# Side-chain requirements of a nanobody interface with an MpsC domain protein

## The starting design

The starting design was a nanobody (VHH) whose three complementarity-determining regions (CDRs) lay against a helical surface of its target, a bacterial Na+-translocating membrane potential-generating system MpsC domain-containing protein. All structures and changes in binding described here were computed, and none was observed experimentally.

Target sequence: MKNSIPRGEAEHQISQAIIRFEQEYMGRGPEEVRTVIFDDIIFVRLKGVLTPAEKQLANTEDNQKGRSLIKQVRQELLEKARPLLERIIIDITGCEIVSLHTDISIATGERVIIFTLVRALKFNA

Starting nanobody: QLQLVESGGGLVQAGGSMRLSCAASRNIFFMEMGWHRQAPGKQRELVAKIFIGGTDYADSVKGRFTISRDNTKNTVYLQMNSLKVEDTAVYYCAAYELMFYLDYWGQGTQVTVSS

Predicted structure:
């Protein structure tokens, strides 16, 4: 019964796993990760996710092209990583995933990842 | 590239215990690690697997075998208790790297259970 642990512990384990994922597979750890679980939704916000190269690309004279390219690359990387990310959530929470949604703000260097689950999670107090 | 090296196999009497080890050449945190076995003339079969927070076992070994891992040593273990002659096989360590859909295998270690 994975959902018998406290909500805060589950949120912490997810954040720690996401930090390690970013470090190992994305080449740099984020400055901050915060995870909130409510009902059948897991919301993860990451700050400081752009690499120095991506920051330079975002600051070109034609920054629309640079930002679009960064978003495209990040979307493709996340799709490659989707099975791993979903497996992390399943193993921590004991609950299967319905969908995964994500976007990145190039202007702020923030990423949001939202997992939706097949059922609402129940936690001990 | 990932190298997996098994150790701990050998001869043991039925009812006895044995612990297998699998040393990995790099970080295994995000890998699904497992033990498979192949008896003479039989197909290779999954024995146990472990990922981050969960384990799974073949029915034939539940309650007798325990898979565990030490991420600081990049090592996976299979504790085998109440061994039966039917557990005699070559035991292989395996890793599945979900990020890249890659399988890795060790060379195997022989476990022989005598009556």
């Amino acid at each position: 019964m994975k959902n018998s642990i406290p909500r805060g512990e589950a949120e912490h384990q997810i954040s720690q796993a996401i930090i390690r994922f970013e470090q190992e597979y994305m080449g740099r750890g984020p400055e901050e990760v915060r995870t909130v679980i409510f009902d059948d939704i897991i919301f993860v916000r990451l700050k400081g996710v752009l690499t120095p190269a991506e920051k330079q690309l975002a600051n070109t004279e034609d920054n629309q092209k640079g930002r679009s390219l960064i978003k495209q690359v990040r979307q493709e990387l996340l799709e490659k990583a989707r099975p791993l990310l979903e497996r992390i959530i399943i193993d921590i929470t004991g609950c299967e995933i319905v969908s995964l949604h994500t976007d990145i703000s190039i202007a702020t260097g923030e990423r949001v990842i939202i997992f939706t689950l097949v059922r609402a999670l129940k936690f001990n107090a | 590239q990932l190298q997996l090296v098994e150790s701990g196999g050998g001869l043991v009497q039925a009812g006895g215990s044995m612990r297998l080890s699998c040393a990995a050449s790099r970080n295994i945190f995000f890998m699904e690690m497992g033990w498979h076995r192949q008896a003479p003339g039989k197909q290779r079969e999954l024995v146990a697997k472990i990922f981050i927070g969960g384990t799974d076992y073949a029915d034939s070994v539940k309650g007798r075998f325990t898979i565990s891992r030490d991420n600081t040593k990049n090592t996976v273990y299979l504790q085998m208790n109440s061994l039966k002659v039917e557990d005699t096989a070559v035991y292989y360590c395996a890793a599945y790297e979900l990020m890249f859909y890659l399988d890795y295998w060790g060379q195997g270690t022989q476990v022989t259970v005598s009556s």

Residues are numbered sequentially along each chain, not by an antibody scheme, and belong to the nanobody unless assigned to the target. In CDR1, F30 sat among target R20, F21, E24, Y25, L84 and I88, while F29 leaned on target R20 and E32 formed a salt bridge with target R87. F51 and I52 of CDR2 covered the area around target I88. In CDR3, L98 to Y101 spread over target Y25 and the helical stretch from K80 to R87. Each step mutated the running best, initially this design, and was compared with it.

## CDR1 and CDR2 against the target helices

The first step, E32->D, shortened the acidic side chain paired with target R87. Predicted affinity was much lower, and the variant could not be placed reliably on the target. Since aspartate keeps the charge but is shorter by a methylene group, the salt bridge probably depended on the reach of glutamate.

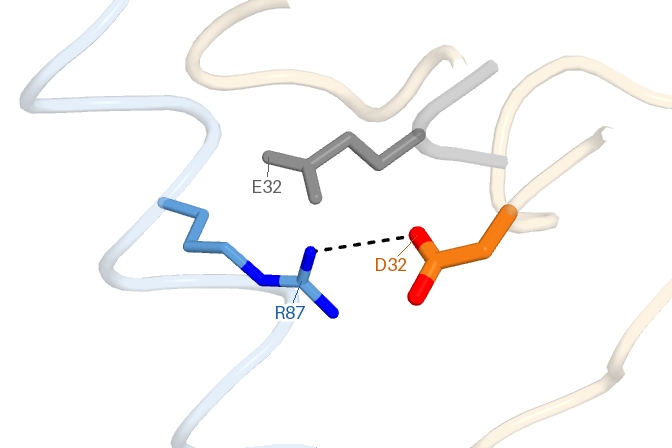
E32->D beside target R87, with the old side chain in gray, the new one in orange and the target in blue. Only one of the repeated predictions is pictured each time, with dashes for its possible hydrogen bonds; the text goes by what most predictions agree on, which may be fewer bonds.

I52->V + G53->E altered CDR2, where I52 rested on target I88 and G53 grazed target D91. The pair was predicted to be strongly deleterious. No dependable model of the complex emerged, although a new carboxylate near target D91 might have been repelled, and the smaller valine might have covered less surface.

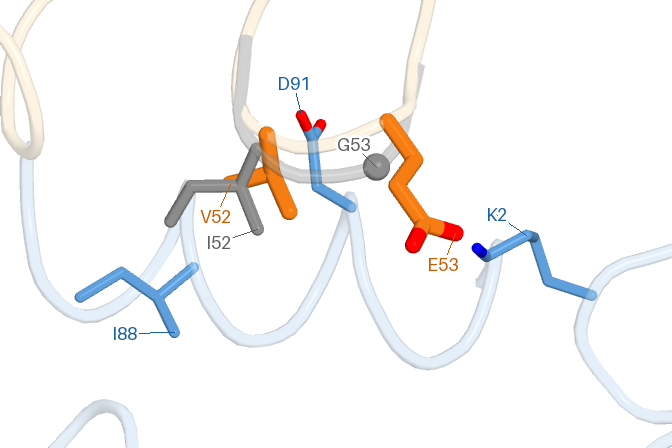
I52->V + G53->E laid onto the earlier design's pose, near target K2, I88 and D91.

In N27->E + F30->V, the asparagine had only brushed target R20 and E24, whereas the phenylalanine had filled the site around target F21, L84 and I88. Predicted affinity fell steeply, and the binding mode became uncertain. Valine offers much less nonpolar surface than a phenyl ring, a plausible cause, but the added charge near target E24 may also have counted.

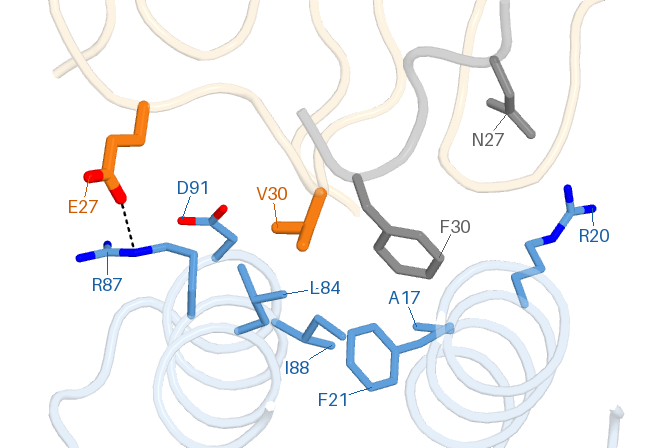
N27->E + F30->V, with target residues including R20, F21, L84 and I88.

G53->Y put an aromatic side chain where glycine had made slight contact with target D91. Predicted affinity was much higher, and this variant became the running best. Y53 lay against target Q13 and I92, and the backbones of both I52 and Y53 gained hydrogen bonds to target D91. Besides adding surface, replacing a flexible glycine may have steadied the loop in a shape suited to those bonds.

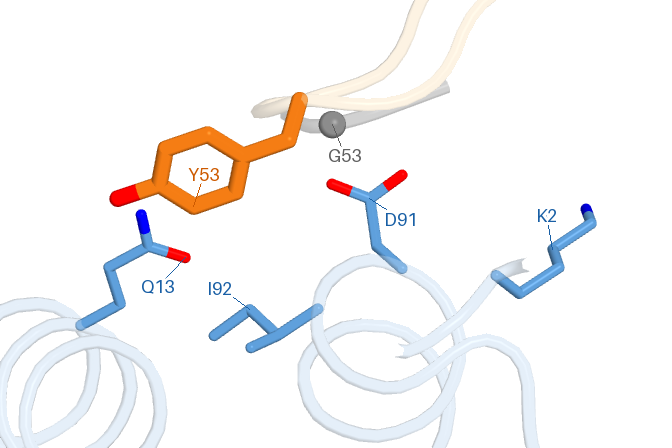
G53->Y among target K2, Q13, D91 and I92.

## CDR3 and the margins of the interface

With Y53 in place, N27->I + F100->Y changed a peripheral CDR1 residue, initially near target R20 and E24, and the ring that met target Y25 and K80. The combination was predicted to be highly deleterious and yielded no trustworthy pose. Either the loss of a polar amide or the need to accommodate a hydroxyl group could have been responsible.

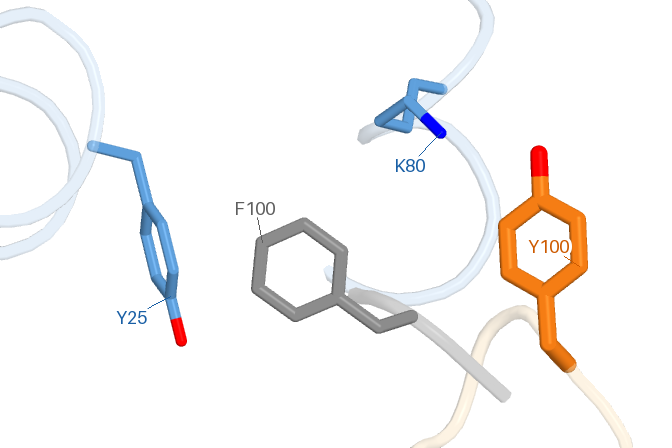
F100->Y superimposed on the earlier design's pose, beside target Y25 and K80.

G54->K + Y101->W replaced a glycine whose backbone bonded to target D91 and a tyrosine lying against target P83. The variant had lower predicted affinity. W101 still met target P83 and K54 touched target D91, but the backbone bonds from positions 52 and 54 were gone. A disturbed CDR2 backbone may have outweighed any attraction between lysine and aspartate, though either mutation could have caused the shift.

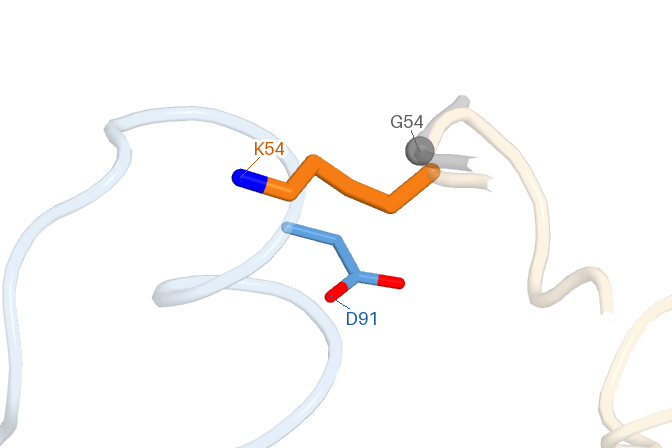
G54->K next to target D91.

Y101->V alone exchanged the ring on target P83 for a short, branched side chain. A large drop in predicted affinity followed. V101 made no lasting contact, and positions 52 to 54 all lost their backbone bonds to target D91, although I52 regained target I88 and Y53 bonded to the backbone of target Q13. The penalty may therefore have reflected a shift of the whole nanobody more than the local loss.

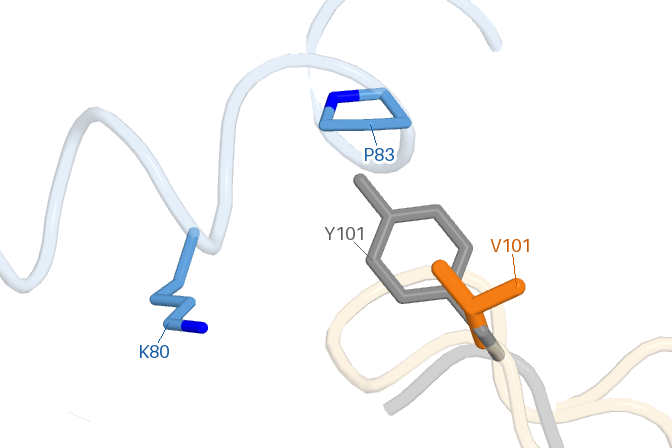
Y101->V near target K80 and P83.

F29->D + M99->L involved the phenylalanine on target R20 and a methionine that now reached target Y25, K80, A81 and L84. This step was predicted to be deleterious. D29 scarcely met target R20, and L99 no longer reached target K80. Elsewhere, I52 traded its bond to target D91 for contact with target I88, and L98 picked up target P83. An opposite charge was perhaps a poor substitute for a ring lying along arginine, and branched leucine may have fitted less well than flexible methionine.

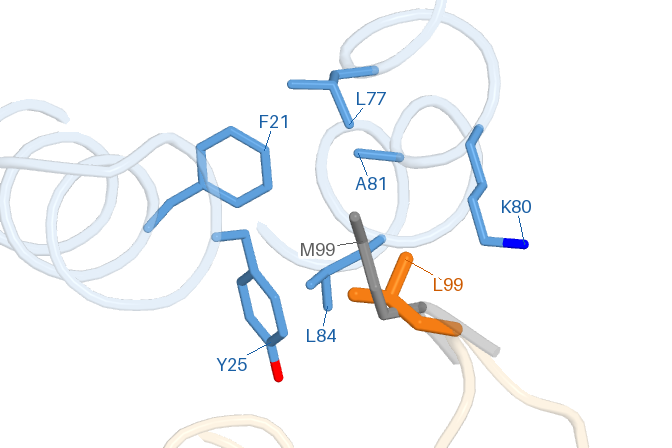
M99->L, with target residues including Y25, K80, A81 and L84.

L98->E introduced an acid in place of a leucine that contacted target L84 and R87. Predicted affinity was far lower, with no well-defined complex. Although glutamate could in principle pair with the arginine, the cost of stripping water from a charge beside target L84 probably dominated.

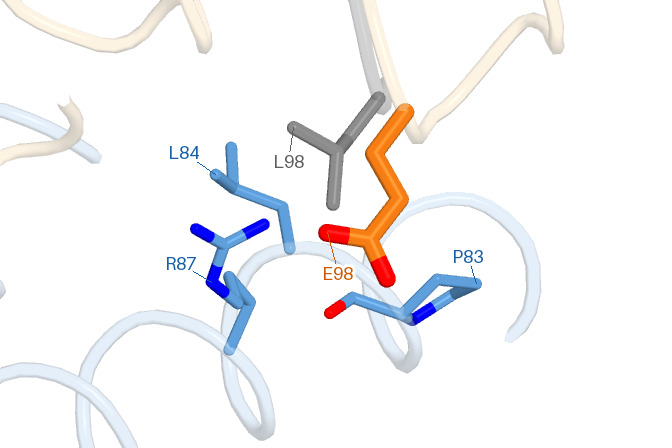
L98->E laid onto the earlier design's pose, with target P83, L84 and R87.

F29->E + M99->W again changed the ring on target R20 and the methionine between target Y25 and A81. Together they were predicted to be strongly deleterious, and the nanobody's position was unresolved. The rigid indole may have been too large for the methionine's site, while position 29 again lost its aromatic surface.

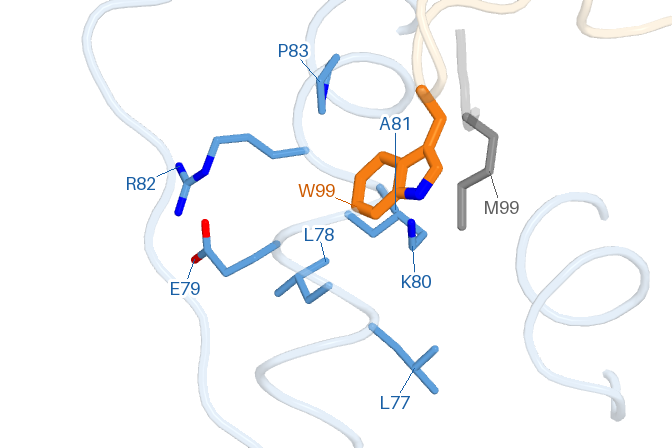
M99->W overlaid on the earlier design's pose, along target L77 to P83.

## CDR2 around target D91, and its neighbouring loops

I52->L + Y53->T replaced residues that both bonded to target D91 through their backbones, the tyrosine also touching target Q13 and I92. The change was predicted to be about neutral, so the G53->Y variant remained the running best. L52 lay against target I88 and D91 without the backbone bond, while T53 kept its own and added hydrogen bonds to target K2 and D91. These gains apparently offset the losses, suggesting that position 53 did not require a ring.

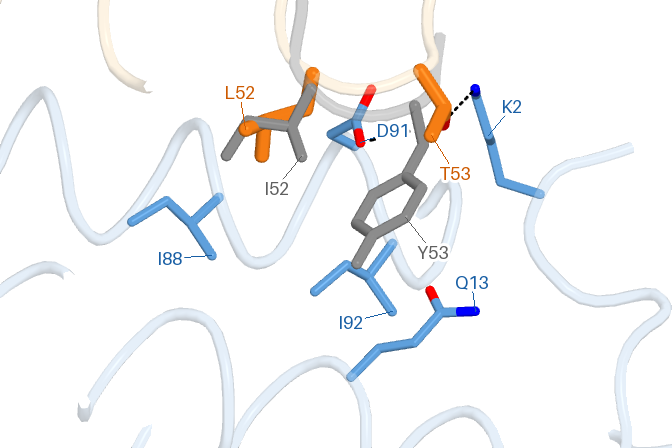
I52->L + Y53->T among target K2, Q13, I88, D91 and I92.

F51->V trimmed the side chain spanning target R87, I88 and D91. Predicted affinity dropped sharply, and no bound arrangement could be assigned with confidence. Valine was presumably too short to cover this stretch of helix.

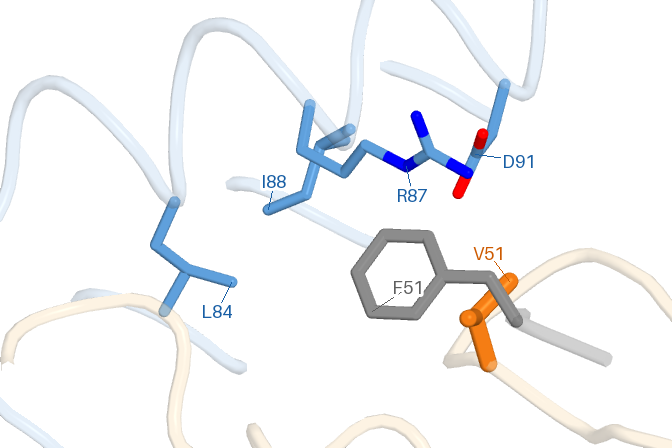
F51->V facing target L84, R87, I88 and D91.

Y53->G + Y101->E removed one tyrosine from target Q13 and I92 and another from target P83. The result was lower predicted affinity. G53 retained only its backbone bond to target D91, E101 had no persistent partner, and E97 gained a hydrogen bond to target Y25. Given the earlier effect of G53->Y alone, the return to glycine was the likelier cause.

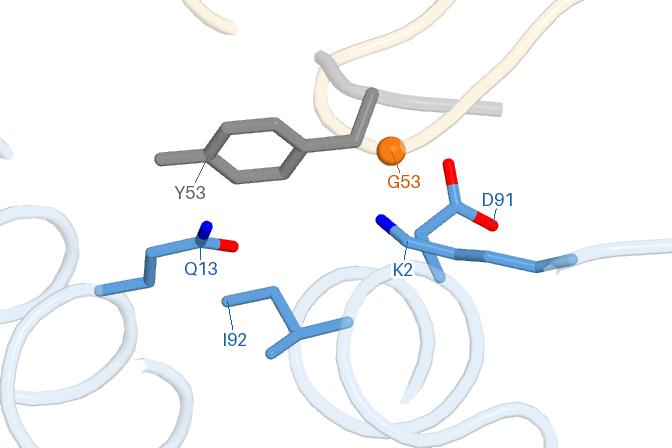
Y53->G with target K2, Q13, D91 and I92.

Y53->G + M99->A combined the same reversion with truncation of the methionine lodged among target Y25, K80, A81 and L84. Predicted affinity was much lower, and the complex could not be modelled reliably. The larger loss than in the preceding step suggested that alanine left an important hydrophobic site unfilled.

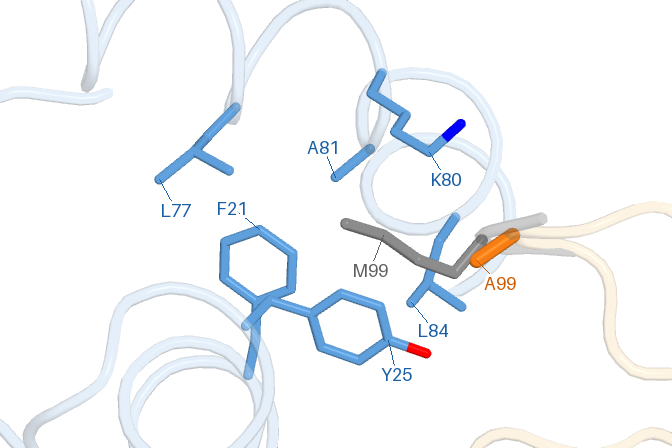
M99->A among target F21, Y25, L77, K80, A81 and L84.

Y53->V + G54->R changed the tyrosine on target Q13 and I92 and the adjacent glycine, both bonded through their backbones to target D91. The pair was predicted to be beneficial and was carried forward as the running best. Both new residues kept those bonds and nestled against target D91, R54 added a hydrogen bond to that residue's backbone, and I52 recovered target I88. Closer enclosure of the aspartate probably helped, although neither mutation was tested alone. The earlier lysine variant suggested that positive charge at position 54 was no guarantee of a gain.

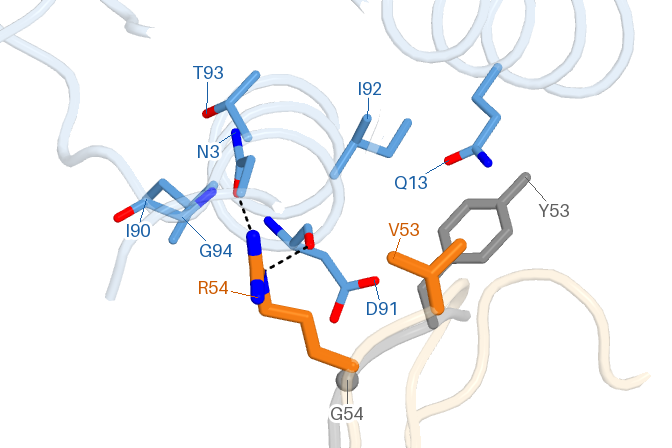
Y53->V + G54->R near target Q13 and I90 to G94.

## The surface around target L84 and R87

F30->M + F51->P replaced the ring in the site bounded by target F21, Y25 and I88, and the ring across target R87, I88 and D91. Against the new running best, predicted affinity was far lower. M30 kept most of the old contacts but missed target I88, and P51 only skimmed target D91. I52 also left target I88, and both I52 and V53 lost their backbone bonds. New contacts from V53, E97 and L98 did not compensate. Reduced aromatic packing and distortion of CDR2 by proline were both plausible causes.

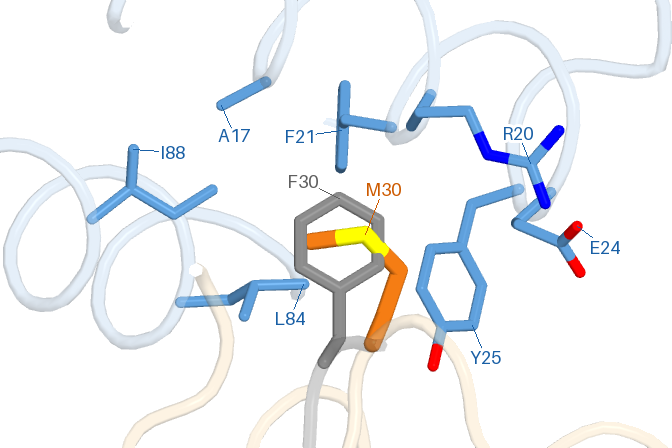
F30->M, with target residues including F21, Y25, L84 and I88.

L98->I + Y101->E altered a leucine that by now contacted only target R87 and a tyrosine that hardly reached target P83. Predicted affinity was higher, making this the running best. I98 engaged both target L84 and R87, E101 made no stable contact, and R54 gained a hydrogen bond to the backbone of target T93. Isoleucine's branching may have suited the helix surface better, and the tyrosine may have had little left to contribute in this background, but their effects were not separated.

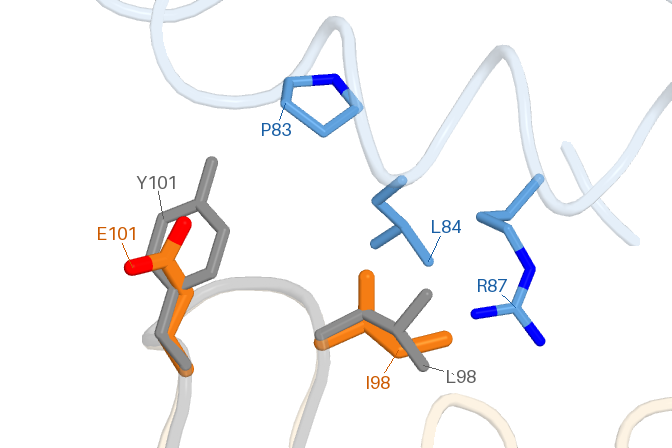
L98->I + Y101->E beside target P83, L84 and R87.

F30->R + I98->L placed a charge in the ring's site among target F21, Y25 and I88, and reverted the isoleucine on target L84 and R87. This was predicted to be strongly deleterious. R30 formed a salt bridge with target E24 and a hydrogen bond to target Y25, but gave up target R20, F21 and I88. L98 touched only target P83, F100 left target Y25, and I52 moved from target I88 to D91 and I92. The new polar bonds seemingly could not repay the lost hydrophobic packing.

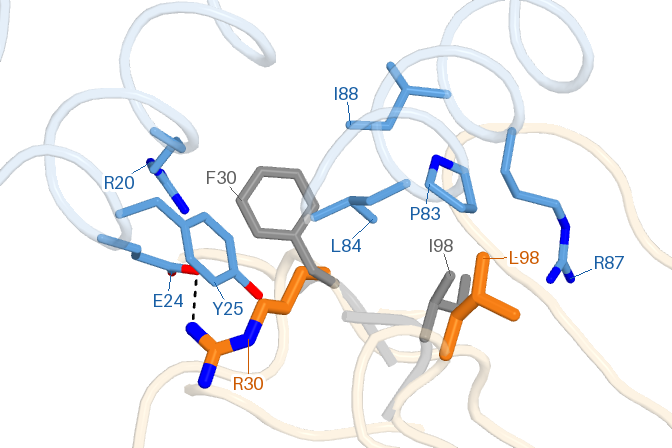
F30->R + I98->L, with target residues including E24, Y25, P83, L84 and R87.

E32->W + M99->D exchanged the salt-bridge partner of target R87 and the methionine among target Y25, K80, A81 and L84. Predicted affinity fell greatly, and no credible pose remained. Either change might have sufficed, since one removed a charge pair and the other brought a carboxylate to a largely nonpolar site.

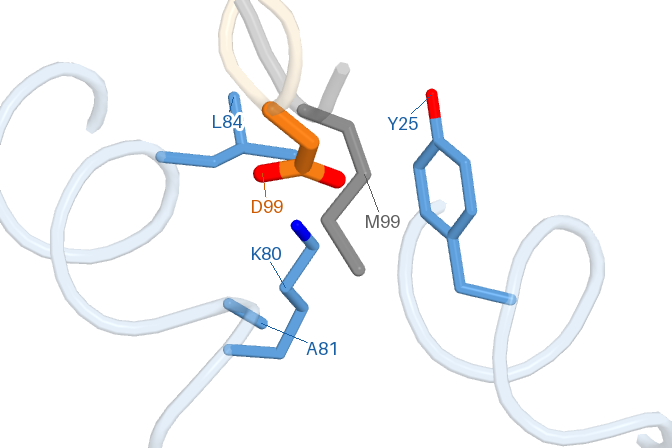
M99->D laid onto the earlier design's pose, with target Y25, K80, A81 and L84.

## The interface as a whole

The best design overall carried G53->V + G54->R + L98->I + Y101->E relative to the start. Its predicted affinity was much higher than that of the starting design, and its interface was modelled with confidence.

Final nanobody: QLQLVESGGGLVQAGGSMRLSCAASRNIFFMEMGWHRQAPGKQRELVAKIFIVRTDYADSVKGRFTISRDNTKNTVYLQMNSLKVEDTAVYYCAAYEIMFELDYWGQGTQVTVSS

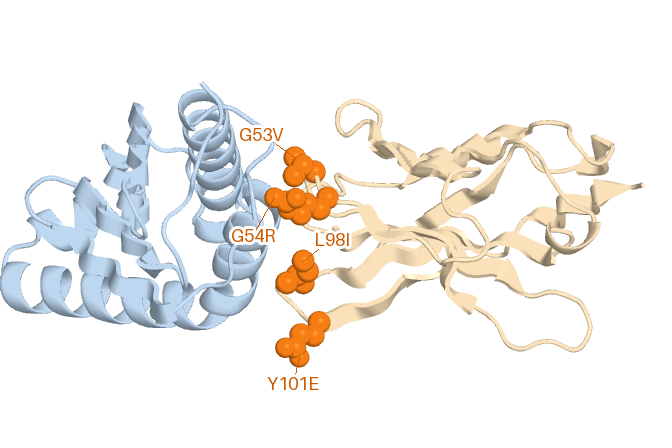
The whole final complex, with the target in pale blue, the nanobody in pale orange and the side chains that differ from the start as orange spheres.

The predictions favored a hydrophobic centre, with phenylalanine at position 30 among target F21, Y25, L84 and I88, and at position 51 across target R87, I88 and D91. In CDR3 they favored an aliphatic residue at 98, isoleucine in the best design, and a slender methionine at 99 between target Y25 and A81. At the edges, N27 bonded to target E24, F29 covered target A17 and R20, and F100 met target Y25, although none of these positions was mutated alone.

The favored polar anchors were a glutamate at 32, long enough to reach target R87, and a CDR2 backbone that bonded to target D91 from positions 52 to 54. Tyrosine, threonine and valine each served at 53, with valine beside R54 ranking highest. Position 101 depended on context: valine alone was strongly deleterious in the predictions, yet the best design carried a glutamate there with no lasting contact.

The changes to avoid, on this partly paired evidence, were replacing the central rings with smaller or charged residues, shortening E32, introducing acids at 29, 53, 98 or 99, reshaping M99 and restoring glycine at 53. Added polar bonds accompanied higher predicted affinity only when the hydrophobic centre remained intact.